Nanobody substitutions against an Imm-5-like domain-containing protein

An arginine stands out among the mostly acidic residues of this site on an Imm-5-like domain-containing protein. The binder was a nanobody, numbered sequentially along its chain rather than by an antibody scheme. All structures and binding effects here were predicted, and none were measured.

Target: MSDRTTSKPKRKPKVNRDTEPGWRYHRLFAVKAAQEAGRVLAIFEKEHPEDDRPRVAIEAIQAWGDGVRTLGMVEVRRLALDAHAAAREAKTDAARFAARAAGQAVAVWHVPTHAMAVPMYVCKARHALTPKMKGKRTSVD

Starting nanobody: DVQLVESGGGLVQPGGSLRLSCAASESNFFLNRMAWYRQGPGEQRELVAVITSDGTTNYADSVKGRFTISRDNAKNMVYLLMSNLRPEDTAVYYCNRSRLGPWGQGTQVTVSS

Backbone model:
């Protein structure tokens, strides 16, 4: 049984991510994450051309990283959840991982360390494109 | 930011053809998915045709077999060749990478008997 009577600790005032000088490296990580996720976006869009949820997530974080738009936490959460919903609806593992990469990329706005997850999903998406025979097949070892 | 200029629309009779053009001022974007959307009177903007970065195309069922999307990456141009036009194709046509703005002014296509 969780204890729901404890109030959360007070937090320091939130930093404005759009104007804080210390966030310049954060924005560079966001641009890199967007670019990496973008490298596999075509895998998803070829199979689900009408579904732009992963693209919208990538474009939003790219624009924020480039300094041409602002983002807030509610919008970022919705963008990430929509990209992950697209992943759950994907027909193949490759498309699913491509959509996961997009969700992780937009999450960099909130948590910069999500940038580390994007290359993992990019690698998984590319690996899943390799055709396999029936039964498990060892990759090039 | 991306600047998008659509052109080539006009008034045409049913069964006619038009070719739309989209000039995209797209600097260093790592993805080249481009799409045509259209918005009819009182309707939401809908996806019509898509061309991916590797050249794969997809079309809405309502235009499949009649419309052809293509691109010229050297000129940063995207095209929509529309054939056998029907009154229900009447709309303002826009190009973009996704439904996320900003949008250009679009180009009006009117198919009237």
């Amino acid at each position: 049984m969780s204890d729901r009577t404890t109030s959360k600790p007070k937090r320091k005032p939130k930093v404005n991510r759009d104007t804080e000088p210390g966030w310049r490296y954060h924005r560079l990580f966001a641009v890199k994450a967007a670019q990496e996720a973008g490298r596999v976006l075509a895998i998803f869009e070829k199979e689900h051309p009408e579904d732009d949820r992963p693209r919208v997530a990538i474009e939003a974080i790219q624009a924020w990283g480039d300094g041409v738009r602002t983002l807030g936490m509610v919008e970022v959460r919705r963008l990430a959840l929509d990209a992950h919903a697209a992943a759950r609806e994907a027909k193949t593992d490759a498309a699913r991982f491509a959509a996961r990469a997009a969700g992780q990329a937009v999450a960099v706005w909130h948590v910069p360390t999500h940038a580390m997850a994007v290359p993992m999903y990019v690698c998984k998406a590319r690996h899943a494109l390799t055709p396999k025979m029936k039964g498990k097949r060892t990759s090039v070892d | 930011d991306v600047q998008l200029v659509e052109s080539g629309g006009g008034l045409v009779q049913p069964g006619g053809s038009l070719r739309l053009s989209c000039a995209a001022s797209e600097s260093n974007f790592f993805l080249n998915r481009m799409a045509w959307y259209r918005q009819g009177p009182g309707e939401q903007r809908e996806l019509v045709a898509v061309i991916t970065s590797d050249g794969t195309t997809n079309y809405a069922d309502s235009v499949k077999g009649r419309f052809t999307i293509s691109r010229d990456n050297a000129k940063n141009m995207v095209y929509l060749l529309m054939s056998n036009l029907r009154p229900e194709d009447t709309a303002v046509y826009y190009c973009n990478r996704s439904r996320l703005g900003p949008w250009g002014q679009g180009t009006q296509v009117t198919v009237s008997s």

The target's arginine, Arg55, lay in a helical region with Glu45, Lys46, Asp52, Val56 and Glu59, beside a loop carrying Pro49 and Glu50. Each variant was made from the best design so far and compared with it.

Leu100 to Ala, in CDR3, gave a weaker predicted binder than the starting design. Leucine had only grazed the target's Val56, Glu59, Ala60 and Arg69, yet with alanine the binder could not be placed reliably. Even that light nonpolar cover may have mattered.

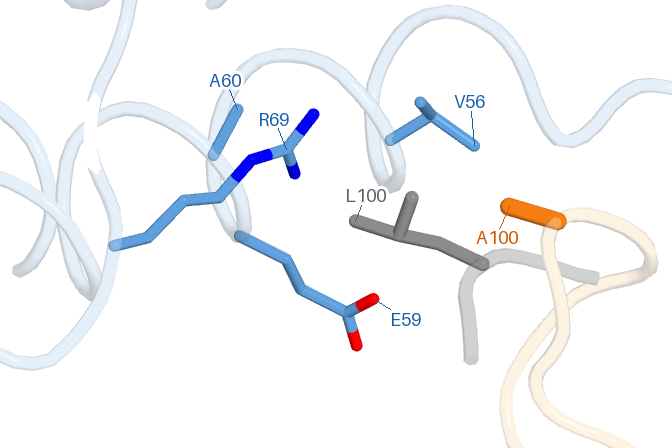
Leu100 to Ala near target Val56, Glu59, Ala60 and Arg69, with the old side chain gray, the new one orange and target residues blue. The close-ups each come from a single predicted structure, whose polar contacts are dashed; the text follows the consensus of the predictions, so the two can differ.

With Phe30 to Tyr and Ser98 to Trp in place, the target was predicted to be engaged far worse, with no dependable binding arrangement. Phe30, in CDR1, had made no lasting contact, but Ser98, in CDR3, had rested against the target's Arg55 and hydrogen-bonded to its Glu59. Tryptophan may have been too bulky there, though it was not tested alone.

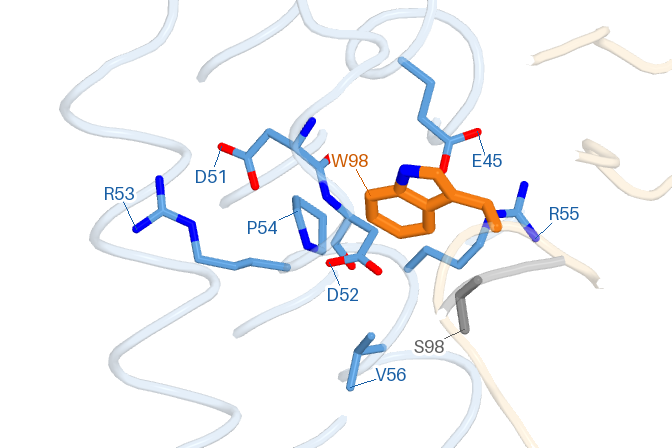
Ser98 to Trp, overlaid on the earlier pose, near target Asp52, Arg55 and Val56.

Phe30 to Val with Ser98 to Thr was expected to leave the binder better able to bind, and both were kept. Val30 stayed clear of the target. Thr98 gave up the hydrogen bond to Glu59 but nestled against the target's Asp52, Arg55 and Val56, plausibly helped by its extra methyl group. The binder's Asn32 also gained a hydrogen bond to Arg55, and its Thr52 reached the target's Glu45. Neither substitution could be credited alone.

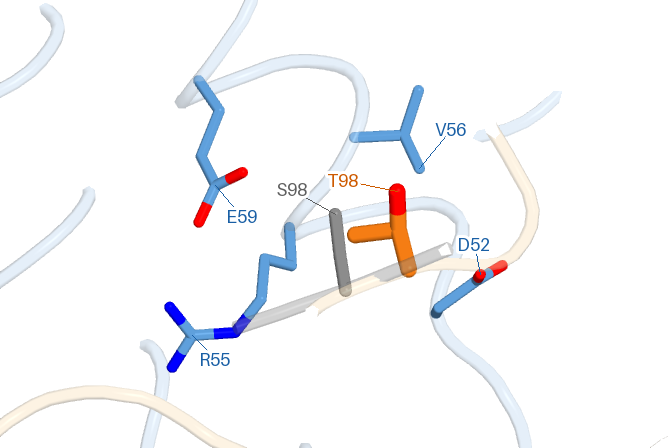
Ser98 to Thr with target Asp52, Arg55, Val56 and Glu59.

For the binder carrying Arg33 to Asn and Arg99 to His, the computed association was strongly disfavored, and its placement became uncertain. Arg33, in CDR1, had lain against the target's Glu45 and Arg55 and hydrogen-bonded to the Pro49 backbone. Arg99, in CDR3, had held the target's Asp52 through a salt bridge and a backbone hydrogen bond. The shorter, largely neutral replacements probably suited this acidic surface poorly.

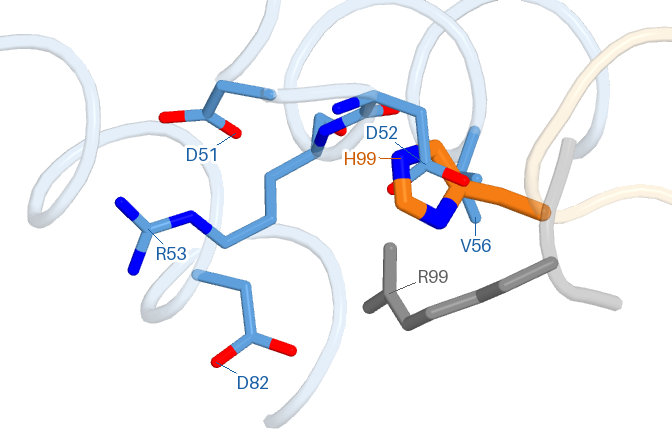
Arg99 to His, overlaid on the earlier pose, near target Asp51, Asp52 and Arg53.

Thr52 to Glu with Arg97 to Ser made a much weaker predicted binder, with no trustworthy docking. In CDR2, Thr52 had touched the target's Glu45, so glutamate risked repulsion. In CDR3, serine could not replace Arg97's salt bridge to the target's Glu59. Either could have done the damage.

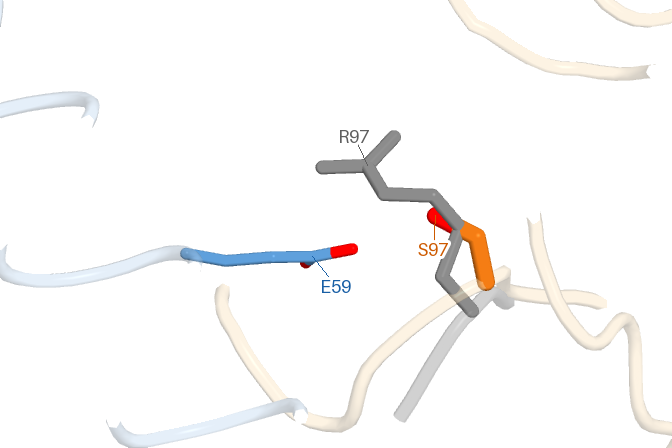
Arg97 to Ser, overlaid on the earlier pose, near target Glu59.

With Asn32 to Val and Val50 to Ile, modelled engagement was far worse, and no clear complex emerged. Valine in CDR1 could not supply Asn32's hydrogen bond to the target's Arg55. In CDR2, the larger isoleucine may have crowded the target's Pro49, which Val50 had already touched.

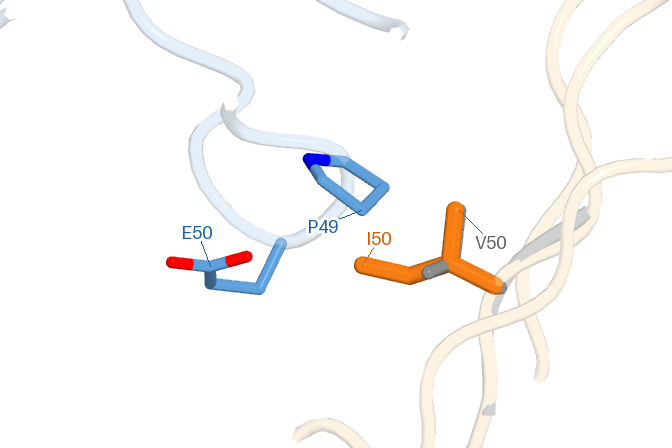
Val50 to Ile, overlaid on the earlier pose, near target Pro49 and Glu50.

Thr98 to Tyr with Leu100 to Phe was predicted to leave the binder far less able to bind, without a settled position. Both original residues had leaned on the target's Val56, with Thr98 also meeting Asp52 and Arg55. Aromatic rings probably needed more room than this surface offered.

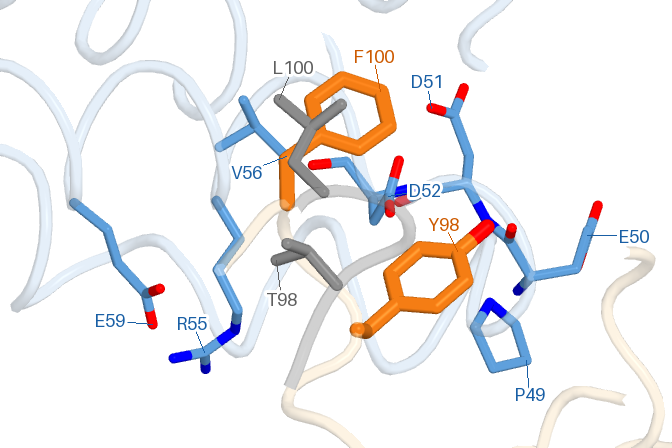
Thr98 to Tyr and Leu100 to Phe, overlaid on the earlier pose, near target Asp52, Arg55 and Val56.

For Arg97 to Phe with Arg99 to Asn, the predicted association was heavily disfavored, and the model could not position the binder with confidence. Neither neutral replacement could sustain the arginines' salt bridges to the target's Glu59 and Asp52.

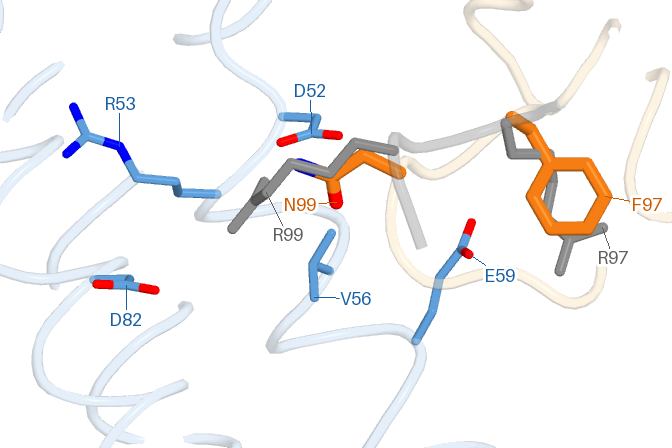
Arg97 to Phe and Arg99 to Asn, overlaid on the earlier pose, near target Asp52 and Glu59.

Leu100 to Ile produced a stronger predicted binder and was carried forward. Like leucine, isoleucine sat against the target's Val56. Elsewhere, the binder's Arg33 lost touch with the target's Arg55 and its Thr52 with Glu45, while its Arg97 came near the like-charged Arg55. These contacts did not explain the gain, although branching nearer the backbone may have steadied CDR3.

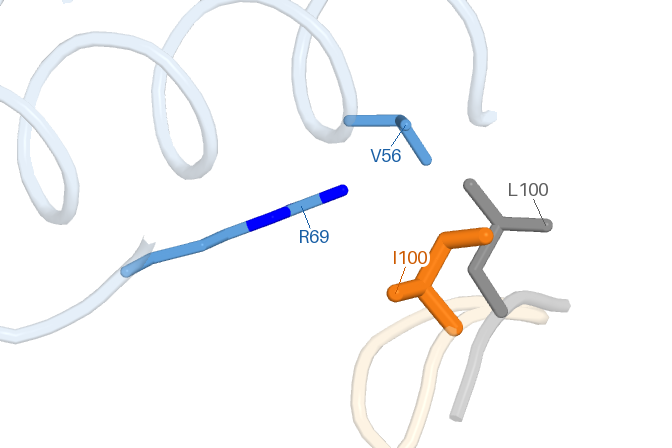
Leu100 to Ile with target Val56 and Arg69.

With Arg99 to Ile, the target was expected to be engaged far worse, and no reliable complex formed in the model. Isoleucine offered nonpolar bulk but no charge to pair with the target's Asp52. Made alone, this substitution pointed to Arg99 as an anchor.

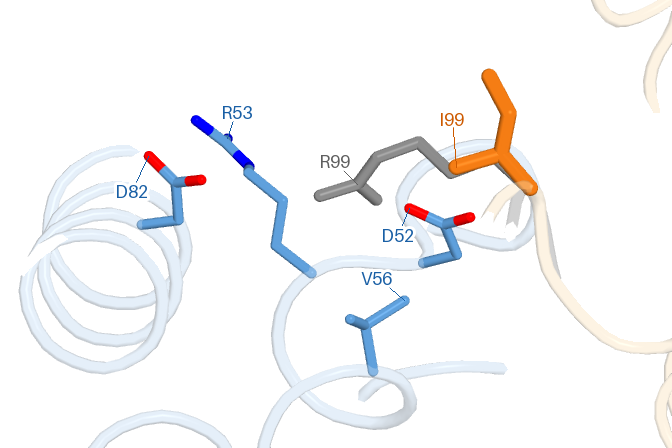
Arg99 to Ile, overlaid on the earlier pose, near target Asp52, Arg53 and Val56.

Arg97 to Gln was computed to leave the binder much less able to bind, and its orientation was unresolved. Glutamine removed a positive charge near the target's Arg55, but also the salt bridge to Glu59. The attraction apparently outweighed the repulsion.

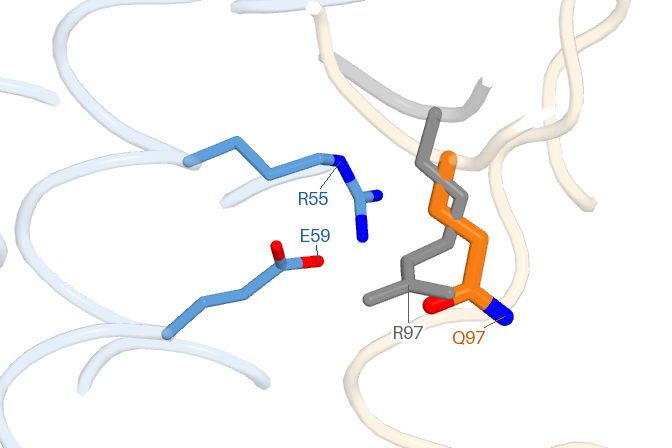
Arg97 to Gln near target Arg55 and Glu59.

For the binder carrying Thr98 to Val, the modelled association was strongly disfavored, with no convincing placement. Valine is close to threonine in shape, but puts a methyl where the hydroxyl was. Beside the target's charged Asp52 and Arg55, that polarity seemed to matter, although Thr98 had shown no hydrogen bond to the target.

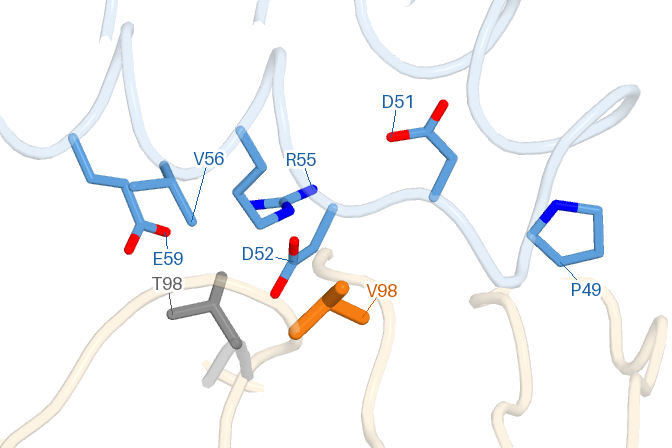
Thr98 to Val, overlaid on the earlier pose, near target Asp52, Arg55 and Val56.

Leu31 to Ile with Asn32 to Asp gave a stronger predicted binder, which became the best design so far. Leu31 had brushed the target's Arg55, while Ile31 made no persistent contact. Asp32 turned the hydrogen bond with Arg55 into a salt bridge, the likelier source of the gain. The binder's Arg33 and Thr52 also regained their contacts with Arg55 and Glu45, respectively.

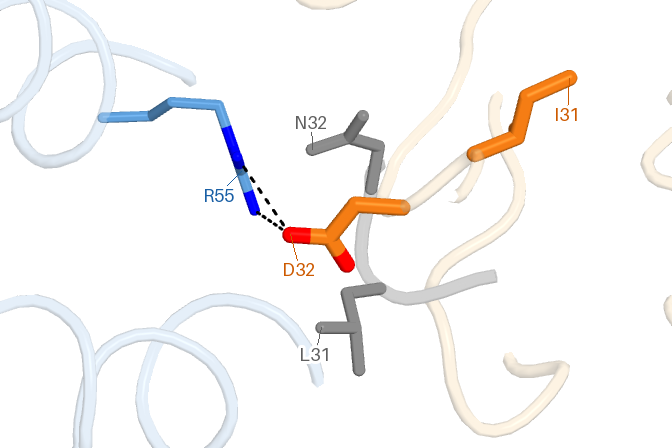
Leu31 to Ile and Asn32 to Asp with target Arg55.

With Val30 to Ile and Ile31 to Leu, predicted engagement was about as good as before, and the pair was not kept. Neither position held the target, though the binder's Thr56 picked up the target's Lys46 and its Thr52 left Pro49. That leucine could return at little apparent cost supported Asp32 as the cause of the preceding gain.

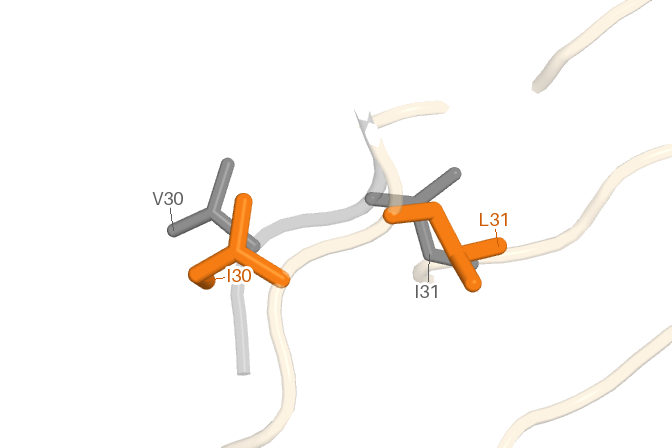
Val30 to Ile and Ile31 to Leu, with no target residue close enough to draw.

Val30 to Ile with Ser53 to Gly was expected to leave the binder roughly as able to bind, and was also set aside. Neither this CDR1 position nor the CDR2 one touched the target consistently, before or after, which probably explained the tolerance.

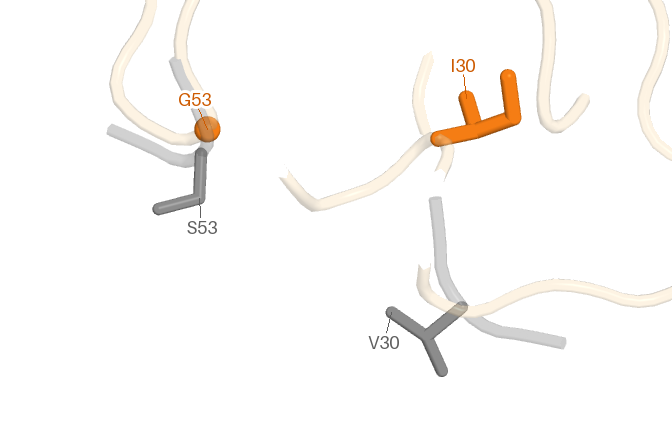
Val30 to Ile and Ser53 to Gly, with no target residue close enough to draw.

For Thr56 to Asp with Thr98 to Ser, the computed association was strongly disfavored. In CDR2, Asp56 traded contact with the target's Pro49 for a salt bridge to Lys46. Ser98 kept the target's Asp52 but lost Arg55 and Val56. The binder's Thr52 also left Pro49, while its Arg33 gained a salt bridge to Glu45. The new charge pairs apparently did not repay the lost packing.

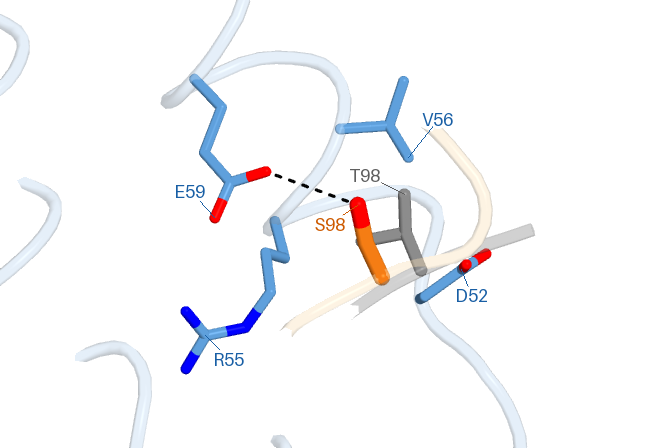
Thr98 to Ser with target Asp52, Arg55, Val56 and Glu59.

Arg33 to Asn with Arg99 to Ser yielded a far weaker predicted binder that could not be docked with confidence. Arg33 had spanned the target's Glu45, Pro49, Asp52 and Arg55, and Arg99 had paired with Asp52. Since replacing Arg99 alone had already been costly, Arg33's own contribution remained unclear.

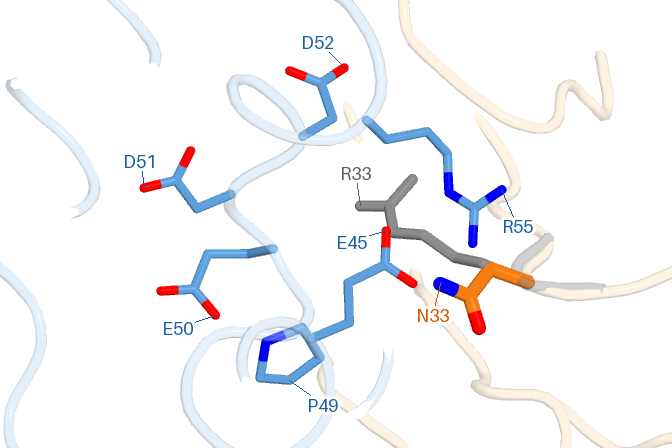
Arg33 to Asn, overlaid on the earlier pose, near target Glu45, Pro49, Asp52 and Arg55.

With Thr56 to Asp alone, the target was predicted to be engaged far worse. Again the salt bridge to the target's Lys46 formed, and again binder positions 52 and 56 lost contact with Pro49. This substitution could therefore account for the earlier loss without Ser98. Covering the nonpolar proline ring seemed worth more than the added charge pair.

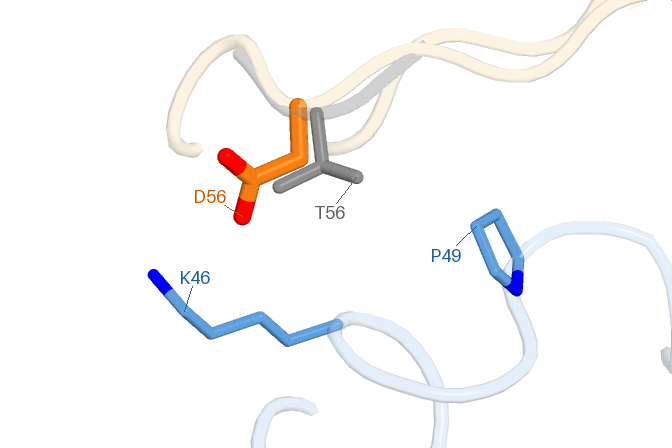
Thr56 to Asp with target Lys46 and Pro49.

The best design overall carried Phe30 to Val, Leu31 to Ile, Asn32 to Asp, Ser98 to Thr and Leu100 to Ile. It was predicted to bind far better than the starting nanobody, with moderate confidence in the modelled interface.

Final nanobody: DVQLVESGGGLVQPGGSLRLSCAASESNFVIDRMAWYRQGPGEQRELVAVITSDGTTNYADSVKGRFTISRDNAKNMVYLLMSNLRPEDTAVYYCNRTRIGPWGQGTQVTVSS

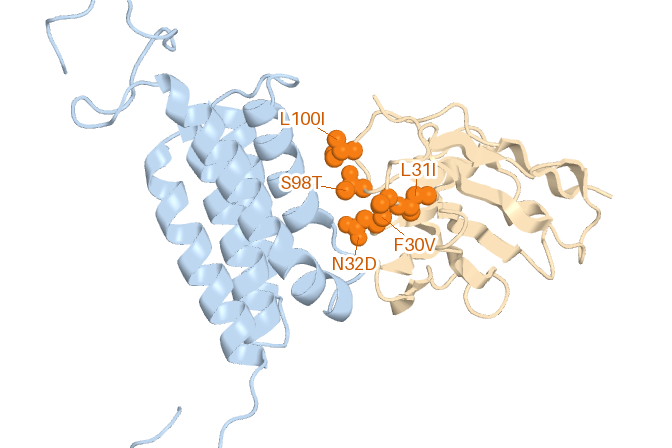
The final complex, with the target pale blue, the binder pale orange and the side chains that differ from the start as orange spheres.

The predictions favored a binder that matched this site's charges: Arg97 for the target's Glu59, Arg99 for its Asp52 and Asp32 for its Arg55. Arg33 made broad contact, though it was never changed alone. Position 98 did best with small, polar, branched threonine, and position 100 with isoleucine against the target's Val56. The binder's Val50, Thr52, Thr56 and Asn58 covered the target's Pro49, while its Asp54 paired with Lys46 and its framework Leu47 met Glu50. Positions 30, 31 and 53 tolerated modest changes. The predictions argued against removing the CDR3 arginines, putting valine at 98, shrinking 100 to alanine, trading Pro49 contact for an aspartate at 56 and, less certainly, placing aromatic rings at 98 or 100.